# Exploring a nanobody interface with a Streptomyces transcriptional regulator

The target is a helix-turn-helix transcriptional regulator from Streptomyces, or possibly one domain of it. The nanobody's site spans several helices and the short loops beside them.

Target sequence: MRNLRVRLPQQDDADPEREMSYDIAQQVFEERTALGLTQGELAERSGTKQPAISGIESAKKLPTLGLLLRIAAALDRRLVIRFEKIKDSE

Starting nanobody: QVQLVESGGGLVQAGGSLRLSCAASGSISSINSIGWYRQAPGKERELVAAISIALGFTYYADSVKGRFTISRDNAKNTVYLQMNSLKPEDTAVYYCAADVAGALSKYWGQGTQVTVSS

The two are predicted to dock like this:
Amino acid sequence: MRNLRVRLPQQDDADPEREMSYDIAQQVFEERTALGLTQGELAERSGTKQPAISGIESAKKLPTLGLLLRIAAALDRRLVIRFEKIKDSE
Amino acid sequence: QVQLVESGGGLVQAGGSLRLSCAASGSISSINSIGWYRQAPGKERELVAAISIALGFTYYADSVKGRFTISRDNAKNTVYLQMNSLKPEDTAVYYCAADVAGALSKYWGQGTQVTVSS
Repeated sequence: MRNLRVRLPQQDDADPEREMSYDIAQQVFEERTALGLTQGELAERSGTKQPAISGIESAKKLPTLGLLLRIAAALDRRLVIRFEKIKDSE
Repeated sequence: QVQLVESGGGLVQAGGSLRLSCAASGSISSINSIGWYRQAPGKERELVAAISIALGFTYYADSVKGRFTISRDNAKNTVYLQMNSLKPEDTAVYYCAADVAGALSKYWGQGTQVTVSS
């Protein structure tokens, strides 16, 4: 069983918001695909519209935490967010 | 409207390889992802592998990880499934399917038979 995890940006990231968007996009695609859902079906389960799911999966837009919680629930996953210390050497 | 045409199926001995092709035509800019599914006699259709069009993320069923590789050629609007180390249990009709913007159900190809003999 996998959790959806949001990694907070690291100090050395060149574009930390884009890296978060990419990580979220990959996890949503993988989990939705594993369940055999279309983007439209995931949108319905999440109380949103297909363009919102498409924007997330293409890393064009970070979802709000509220939307991300609904997506995680629709995927039968728990959303986990942790703050981690920034490491000296990365 | 999207049309998908599979090719590359056939008869192969266990341990062999095949490459399946899925050629897409029509409103292809609307495709979000393409996946390969298979259905053996008496079994439900199951997902084998998928690729996202936007960012190229891939997904594999556990039963094929390390043996199958999904890839695409944007210039030809074609997605491939390279199947290596084939086993008799891989015998099935293989279908490609597209997840299309605005549709709740997938578009399906006609299927191509893969038969792996022992």

Numbering runs sequentially along each chain rather than following an antibody scheme. All structures and binding outcomes here are computational estimates, and none has been measured.

In the starting model, the nanobody's CDR2 lies against a surface that includes target Y22, F29, T33 and S58. CDR1 reaches target Q39, while CDR3 meets target R32 and the stretch from T38 to E41. Each mutant is made from, and compared with, the best design so far, called the reference.

## A103->R

A103->R in CDR3 is expected to help, and the mutant becomes the reference. Alanine only grazes target T38, and arginine only grazes T38 and G40, so direct contacts explain little. Elsewhere, binder K106 gains a hydrogen bond to the backbone of target G36, which suggests an indirect effect on the loop.

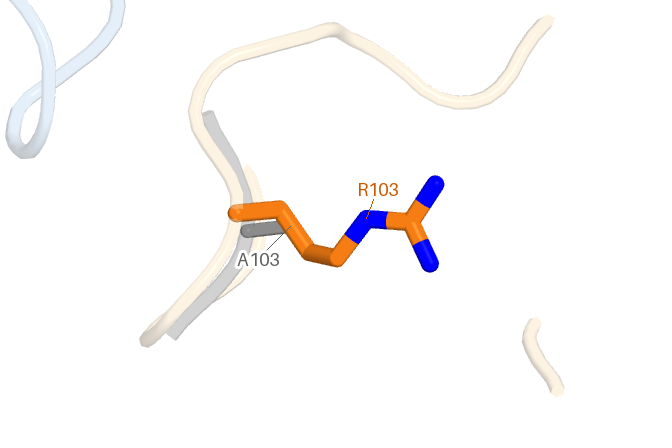
A103->R, with no target residue near enough to draw; close-ups show the old side chain in gray, the new one in orange and target residues in blue. Only one of the repeated predictions is pictured each time, with dashes for its possible hydrogen bonds; some don't hold up in repeat predictions, and the text doesn't count them.

## A54->S

Little change is expected from A54->S in CDR2, so alanine stays. Both side chains rest against target S58. The added hydroxyl appears to fit, but it picks up no hydrogen bond to the target.

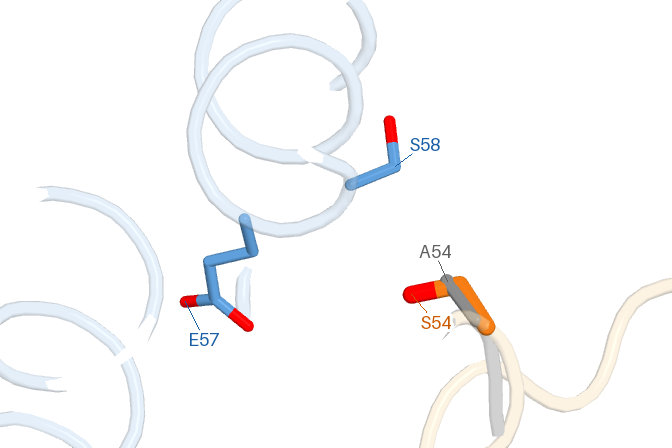
A54->S beside target E57 and S58.

## L55->F

L55->F in CDR2 is expected to hurt badly and is dropped. Leucine sits against target Y22 and S58, and phenylalanine keeps those neighbors while adding A59. However, binder Y59 loses contact with target E30, and binder K106 loses its bond to target G36. The larger, rigid ring may fit only at a cost to the rest of the interface.

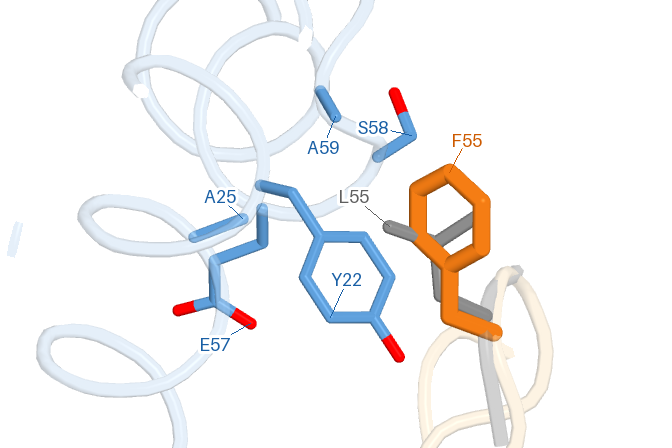
L55->F among target Y22, A25, E57, S58 and A59.

## K106->F

The CDR3 mutation K106->F is expected to help. Lysine's hydrogen bond to the target G36 backbone gives way to a ring lying along G36, L37 and T38, and binder D99 gains packing against target Q39. Covering this loop with a nonpolar surface is probably worth more than a bond from a flexible lysine. The reference now carries A103->R/K106->F.

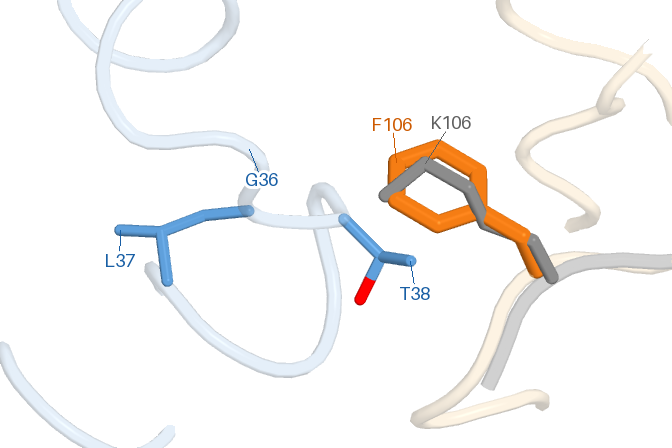
K106->F at target G36, L37 and T38.

## Y59->H

Y59->H in CDR2 is expected to make little difference, and the reference keeps tyrosine. Tyrosine touches target E30, T33 and A34, whereas the smaller histidine reaches only T33 and A34. The E30 contact therefore seems dispensable.

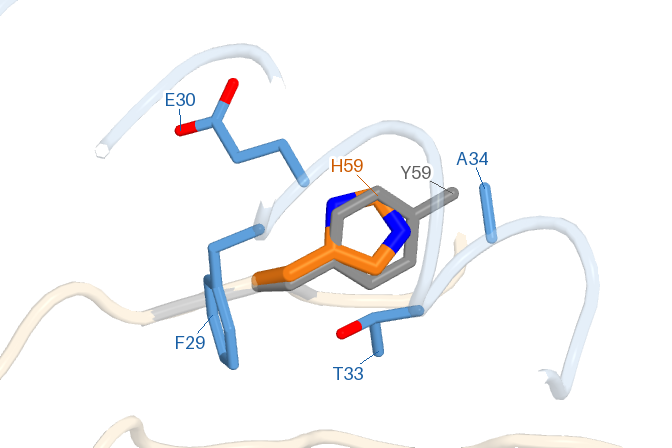
Y59->H near target F29, E30, T33 and A34.

## L104->N

The prediction for L104->N in CDR3 is essentially neutral, so it is not kept. Leucine lies against target G40 and E41, with its backbone hydrogen-bonded to T38. Asparagine retains only the G40 contact but adds a hydrogen bond to target E44, plausibly an even trade.

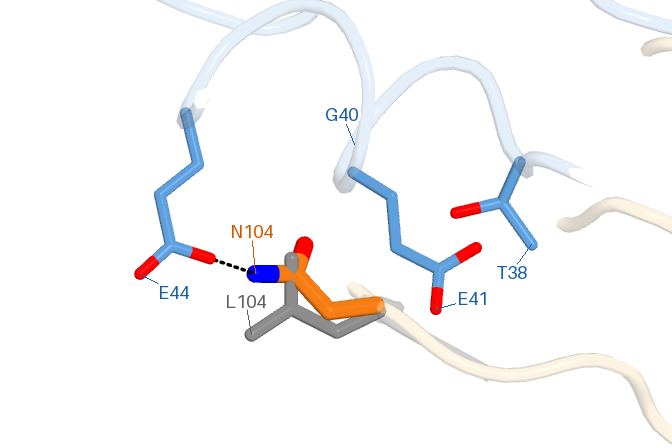
L104->N with target T38, G40, E41 and E44.

## R103->A

The reversion R103->A is expected neither to help nor to hurt, and arginine stays. Either residue merely skims target T38 and G40. Arginine's earlier benefit may have depended on the hydrogen bond from binder K106, which has since been replaced. A mutation's value can change with its background.

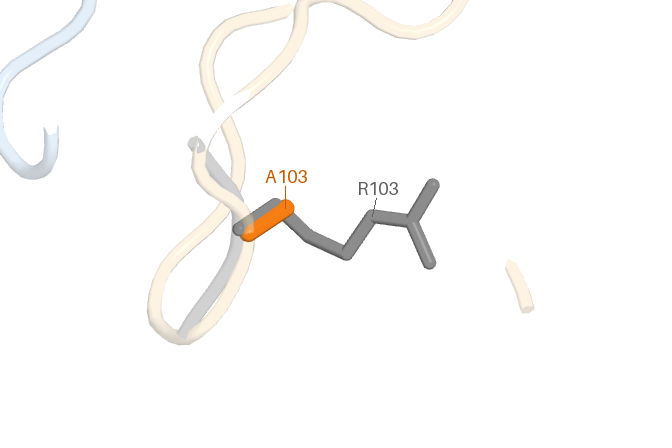
R103->A, with no target residue close enough to show.

## L55->R

L55->R is expected to hurt severely and is discarded. Leucine packs against target Y22 and S58, but the arginine mutant cannot be placed reliably, so its contacts are unknown. A long, charged side chain probably suits this spot much less than a compact hydrocarbon does.

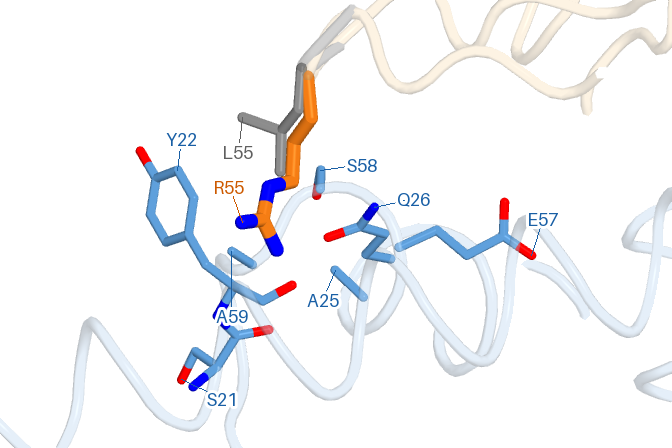
L55->R laid onto the reference pose, with target residues including Y22, A25, E57 and S58.

## R103->T

No real change is expected with R103->T, which leaves the reference as it is. Threonine, like arginine, has only glancing contact with target T38 and G40. In this background, small, polar and charged side chains all fare alike, as one might expect at the edge of an interface.

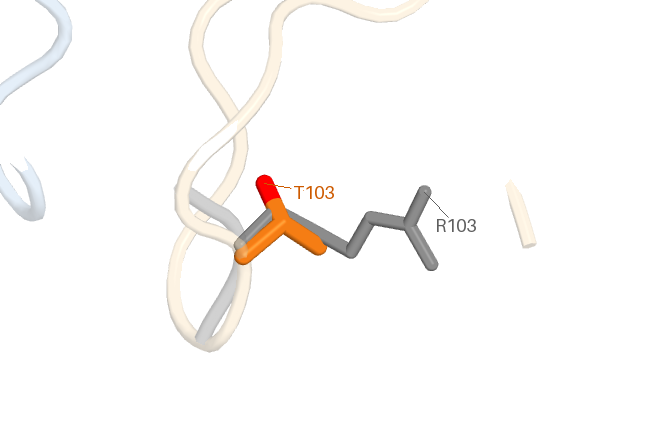
R103->T, with the target too distant to be drawn.

## L55->G

L55->G is expected to hurt a great deal, so leucine remains. Its packing against target Y22 and S58 shrinks to a faint touch on E57 and S58. Binder F57 gains contact with target Y22 without making up the loss. Together with the phenylalanine and arginine mutants, this suggests a need for a nonpolar side chain of about leucine's size and shape.

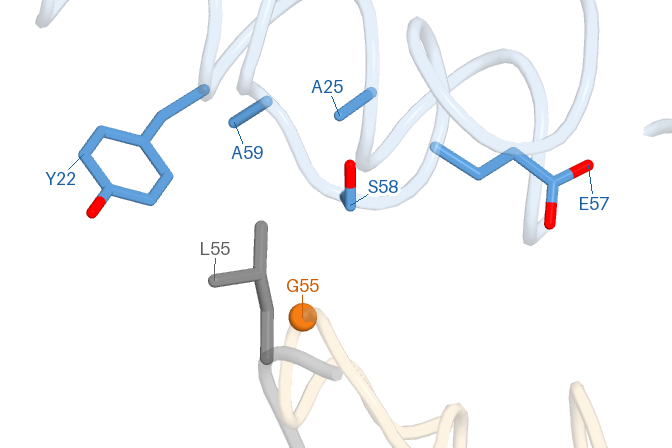
L55->G among target Y22, A25, E57, S58 and A59.

## Y59->W

With Y59->W, predicted binding stays about level, and the mutation is not adopted. Tryptophan meets target E30, T33 and A34 just as tyrosine does. Every ring tried here covers T33 and A34, which may be all this position has to do.

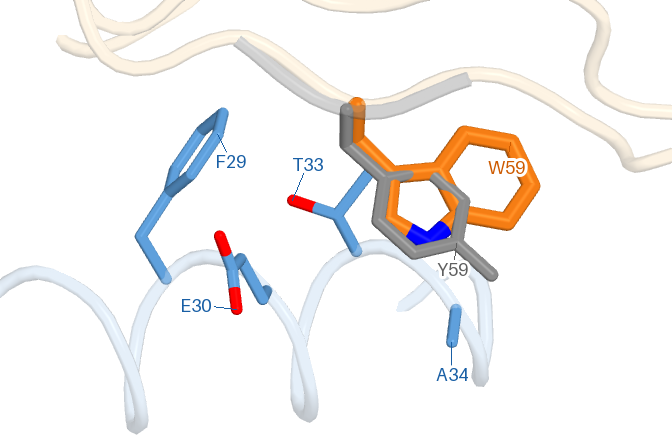
Y59->W near target F29, E30, T33 and A34.

## L104->T

L104->T is expected to have little effect, and leucine is retained. Threonine preserves the backbone hydrogen bond to target T38 and the contact with G40, while leaning on E44 in place of E41. This partly acidic surface seems to accept polar and nonpolar side chains alike.

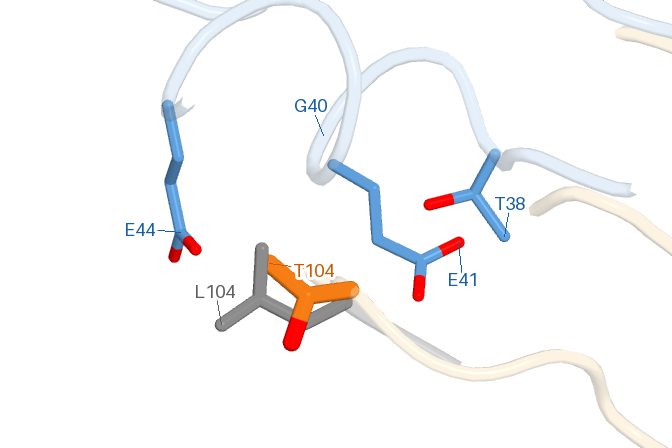
L104->T with target T38, G40, E41 and E44.

## D99->H

In CDR3, D99->H is expected to hurt sharply and is rejected. Aspartate forms a salt bridge with target R32, packs against T38 and Q39, and hydrogen-bonds to the Q39 backbone. The mutant has no trustworthy bound model. Histidine is bulkier and lacks the negative charge, so it probably cannot reproduce this network.

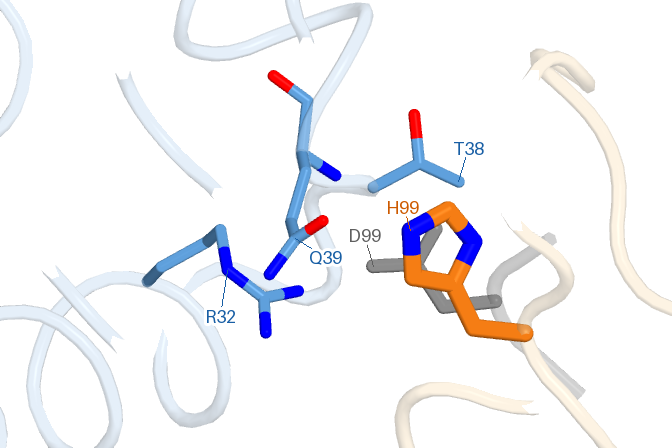
D99->H beside target R32, T38 and Q39.

## N32->K

The CDR1 mutation N32->K is expected to hurt greatly, so asparagine stays. Asparagine both packs against target Q39 and hydrogen-bonds to it, whereas lysine finds no stable partner. The nanobody shifts on the target, and binder D99 loses its packing against Q39. Lysine's length, its charge or both may be responsible.

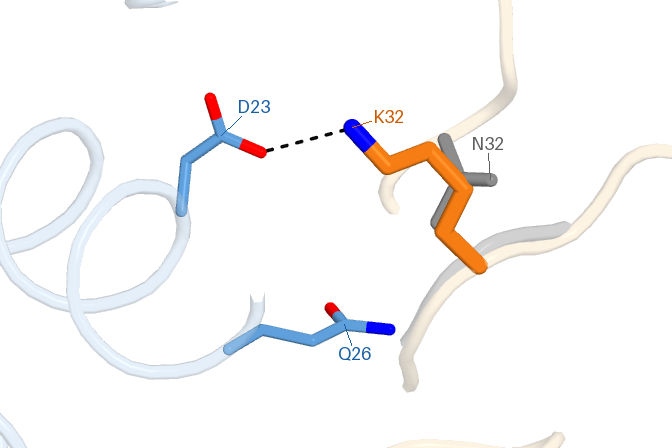
N32->K with target D23 and Q26, the old binder laid onto the new pose.

## S52->V

S52->V in CDR2 is expected to hurt badly and is set aside. Serine sits against target F29, while the valine mutant yields no dependable placement. Valine might seem a natural partner for an aromatic ring, but its branched side chain may be too big for the space. Loss of the hydroxyl could also matter.

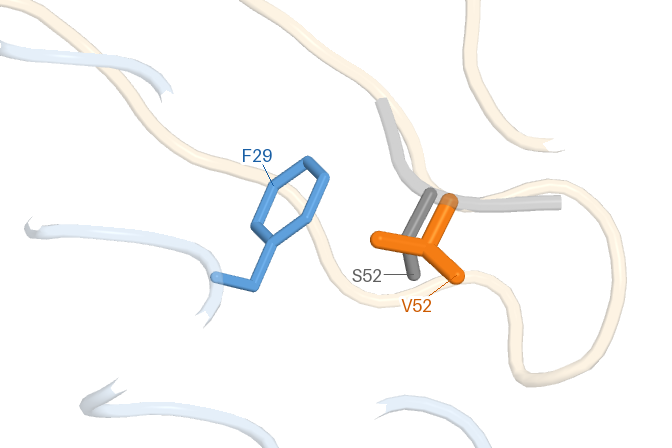
S52->V next to target F29.

## A101->P

The expected effect of A101->P in CDR3 is negligible, and alanine is kept. Alanine just brushes target Q50, and proline makes fuller contact with it. The loop apparently tolerates proline's restricted backbone, but the added packing brings no predicted gain.

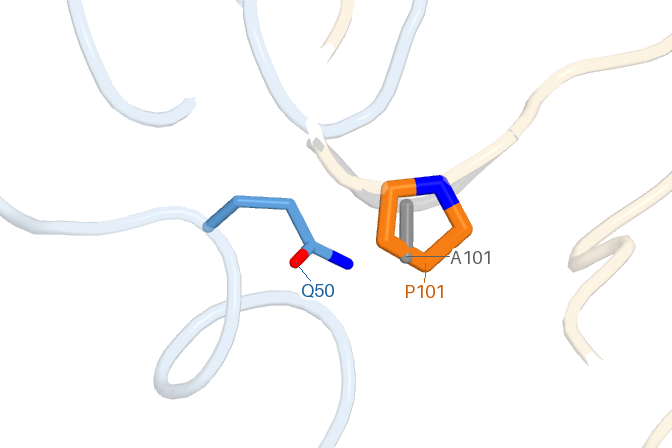
A101->P next to target Q50.

## F106->P

F106->P is expected to hurt, so phenylalanine stays. Where the aromatic ring covers target G36, L37 and T38, proline reaches only T38. Binder Y59 also loses target E30, though binder F57 gains target Y22. The result supports the value of covering this target loop, although proline may also distort CDR3.

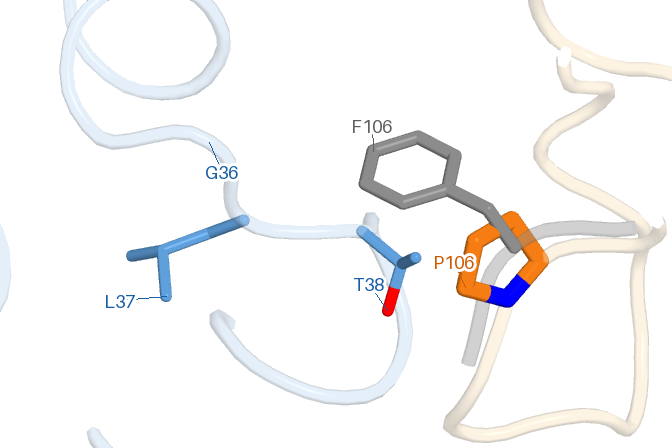
F106->P at target G36, L37 and T38.

## N32->V

N32->V is expected to leave binding much the same and is not carried forward. Valine keeps asparagine's packing against target Q39 but lacks its hydrogen bond, and binder D99 loses its own packing there. Set beside the lysine mutant, this suggests that a compact, uncharged side chain matters more than the bond.

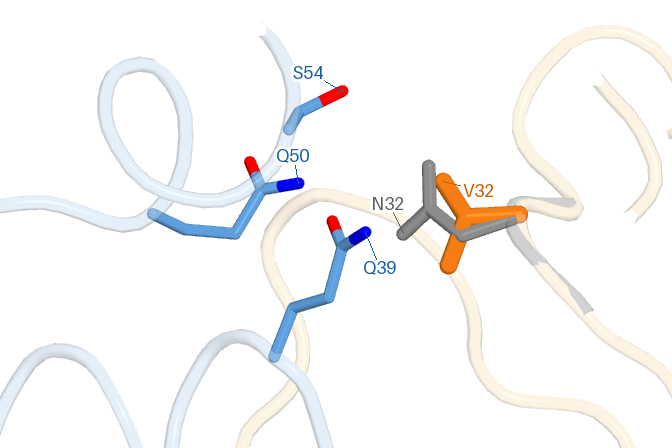
N32->V with target Q39, Q50 and S54.

## S33->Y

S33->Y in CDR1 is expected to hurt severely and is dropped. Serine hardly reaches target F29 and R32, while tyrosine presses against F29 and T33. Binder Y59 also gains contact with target F29, but binder D99 loses packing against target Q39. That loss is tolerated in N32->V, so the contacts alone do not explain the result. The large ring may crowd the middle of the interface.

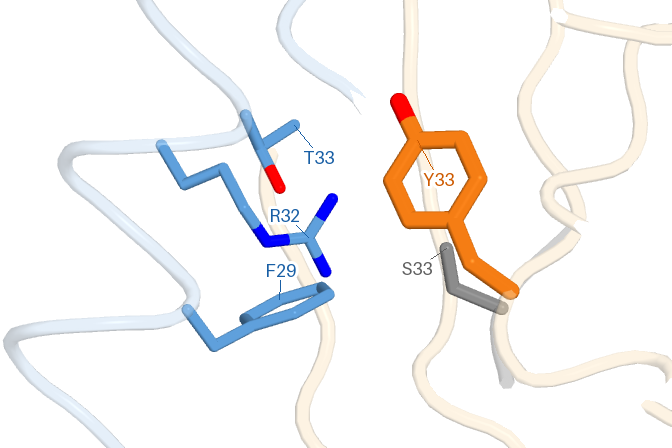
S33->Y among target F29, R32 and T33.

## The resulting design

The best design overall carries A103->R/K106->F. It is predicted to bind better than the starting nanobody, and its interface is modelled with confidence.

Final nanobody: QVQLVESGGGLVQAGGSLRLSCAASGSISSINSIGWYRQAPGKERELVAAISIALGFTYYADSVKGRFTISRDNAKNTVYLQMNSLKPEDTAVYYCAADVAGRLSFYWGQGTQVTVSS

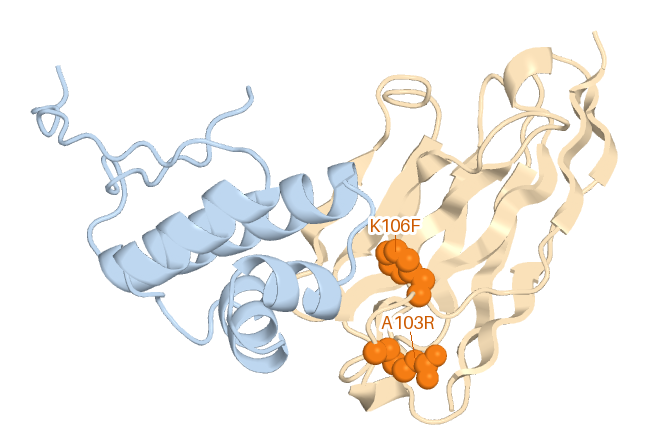
The whole final complex, with the target in pale blue, the binder in pale orange and the side chains from A103->R/K106->F as orange spheres.

## What this target wants from a binder

The predictions favor an aspartate at binder position 99 to engage target R32 and the Q39 backbone, and a leucine at 55 against target Y22 and S58. At binder position 106, they favor phenylalanine lying along the target's G36 to T38 loop. They also favor keeping the small serines at binder positions 33 and 52 near target F29, and a compact, neutral residue at 32 facing target Q39.

Binder position 59 accepts any of the aromatic rings tried against target T33 and A34. Binder positions 54, 101 and 104 tolerate the substitutions tested, as does 103 once F106 is present. Binder L47 and F57 also pack against the target, but no mutant tests their importance.

The changes to avoid in the binder, going by the predictions, are histidine at 99, lysine at 32, proline at 106, added bulk at 33 or 52, and a bulkier, charged or absent side chain at 55. Extra contact alone is a poor guide on this target, where the models appear to reward side chains that fit the available space.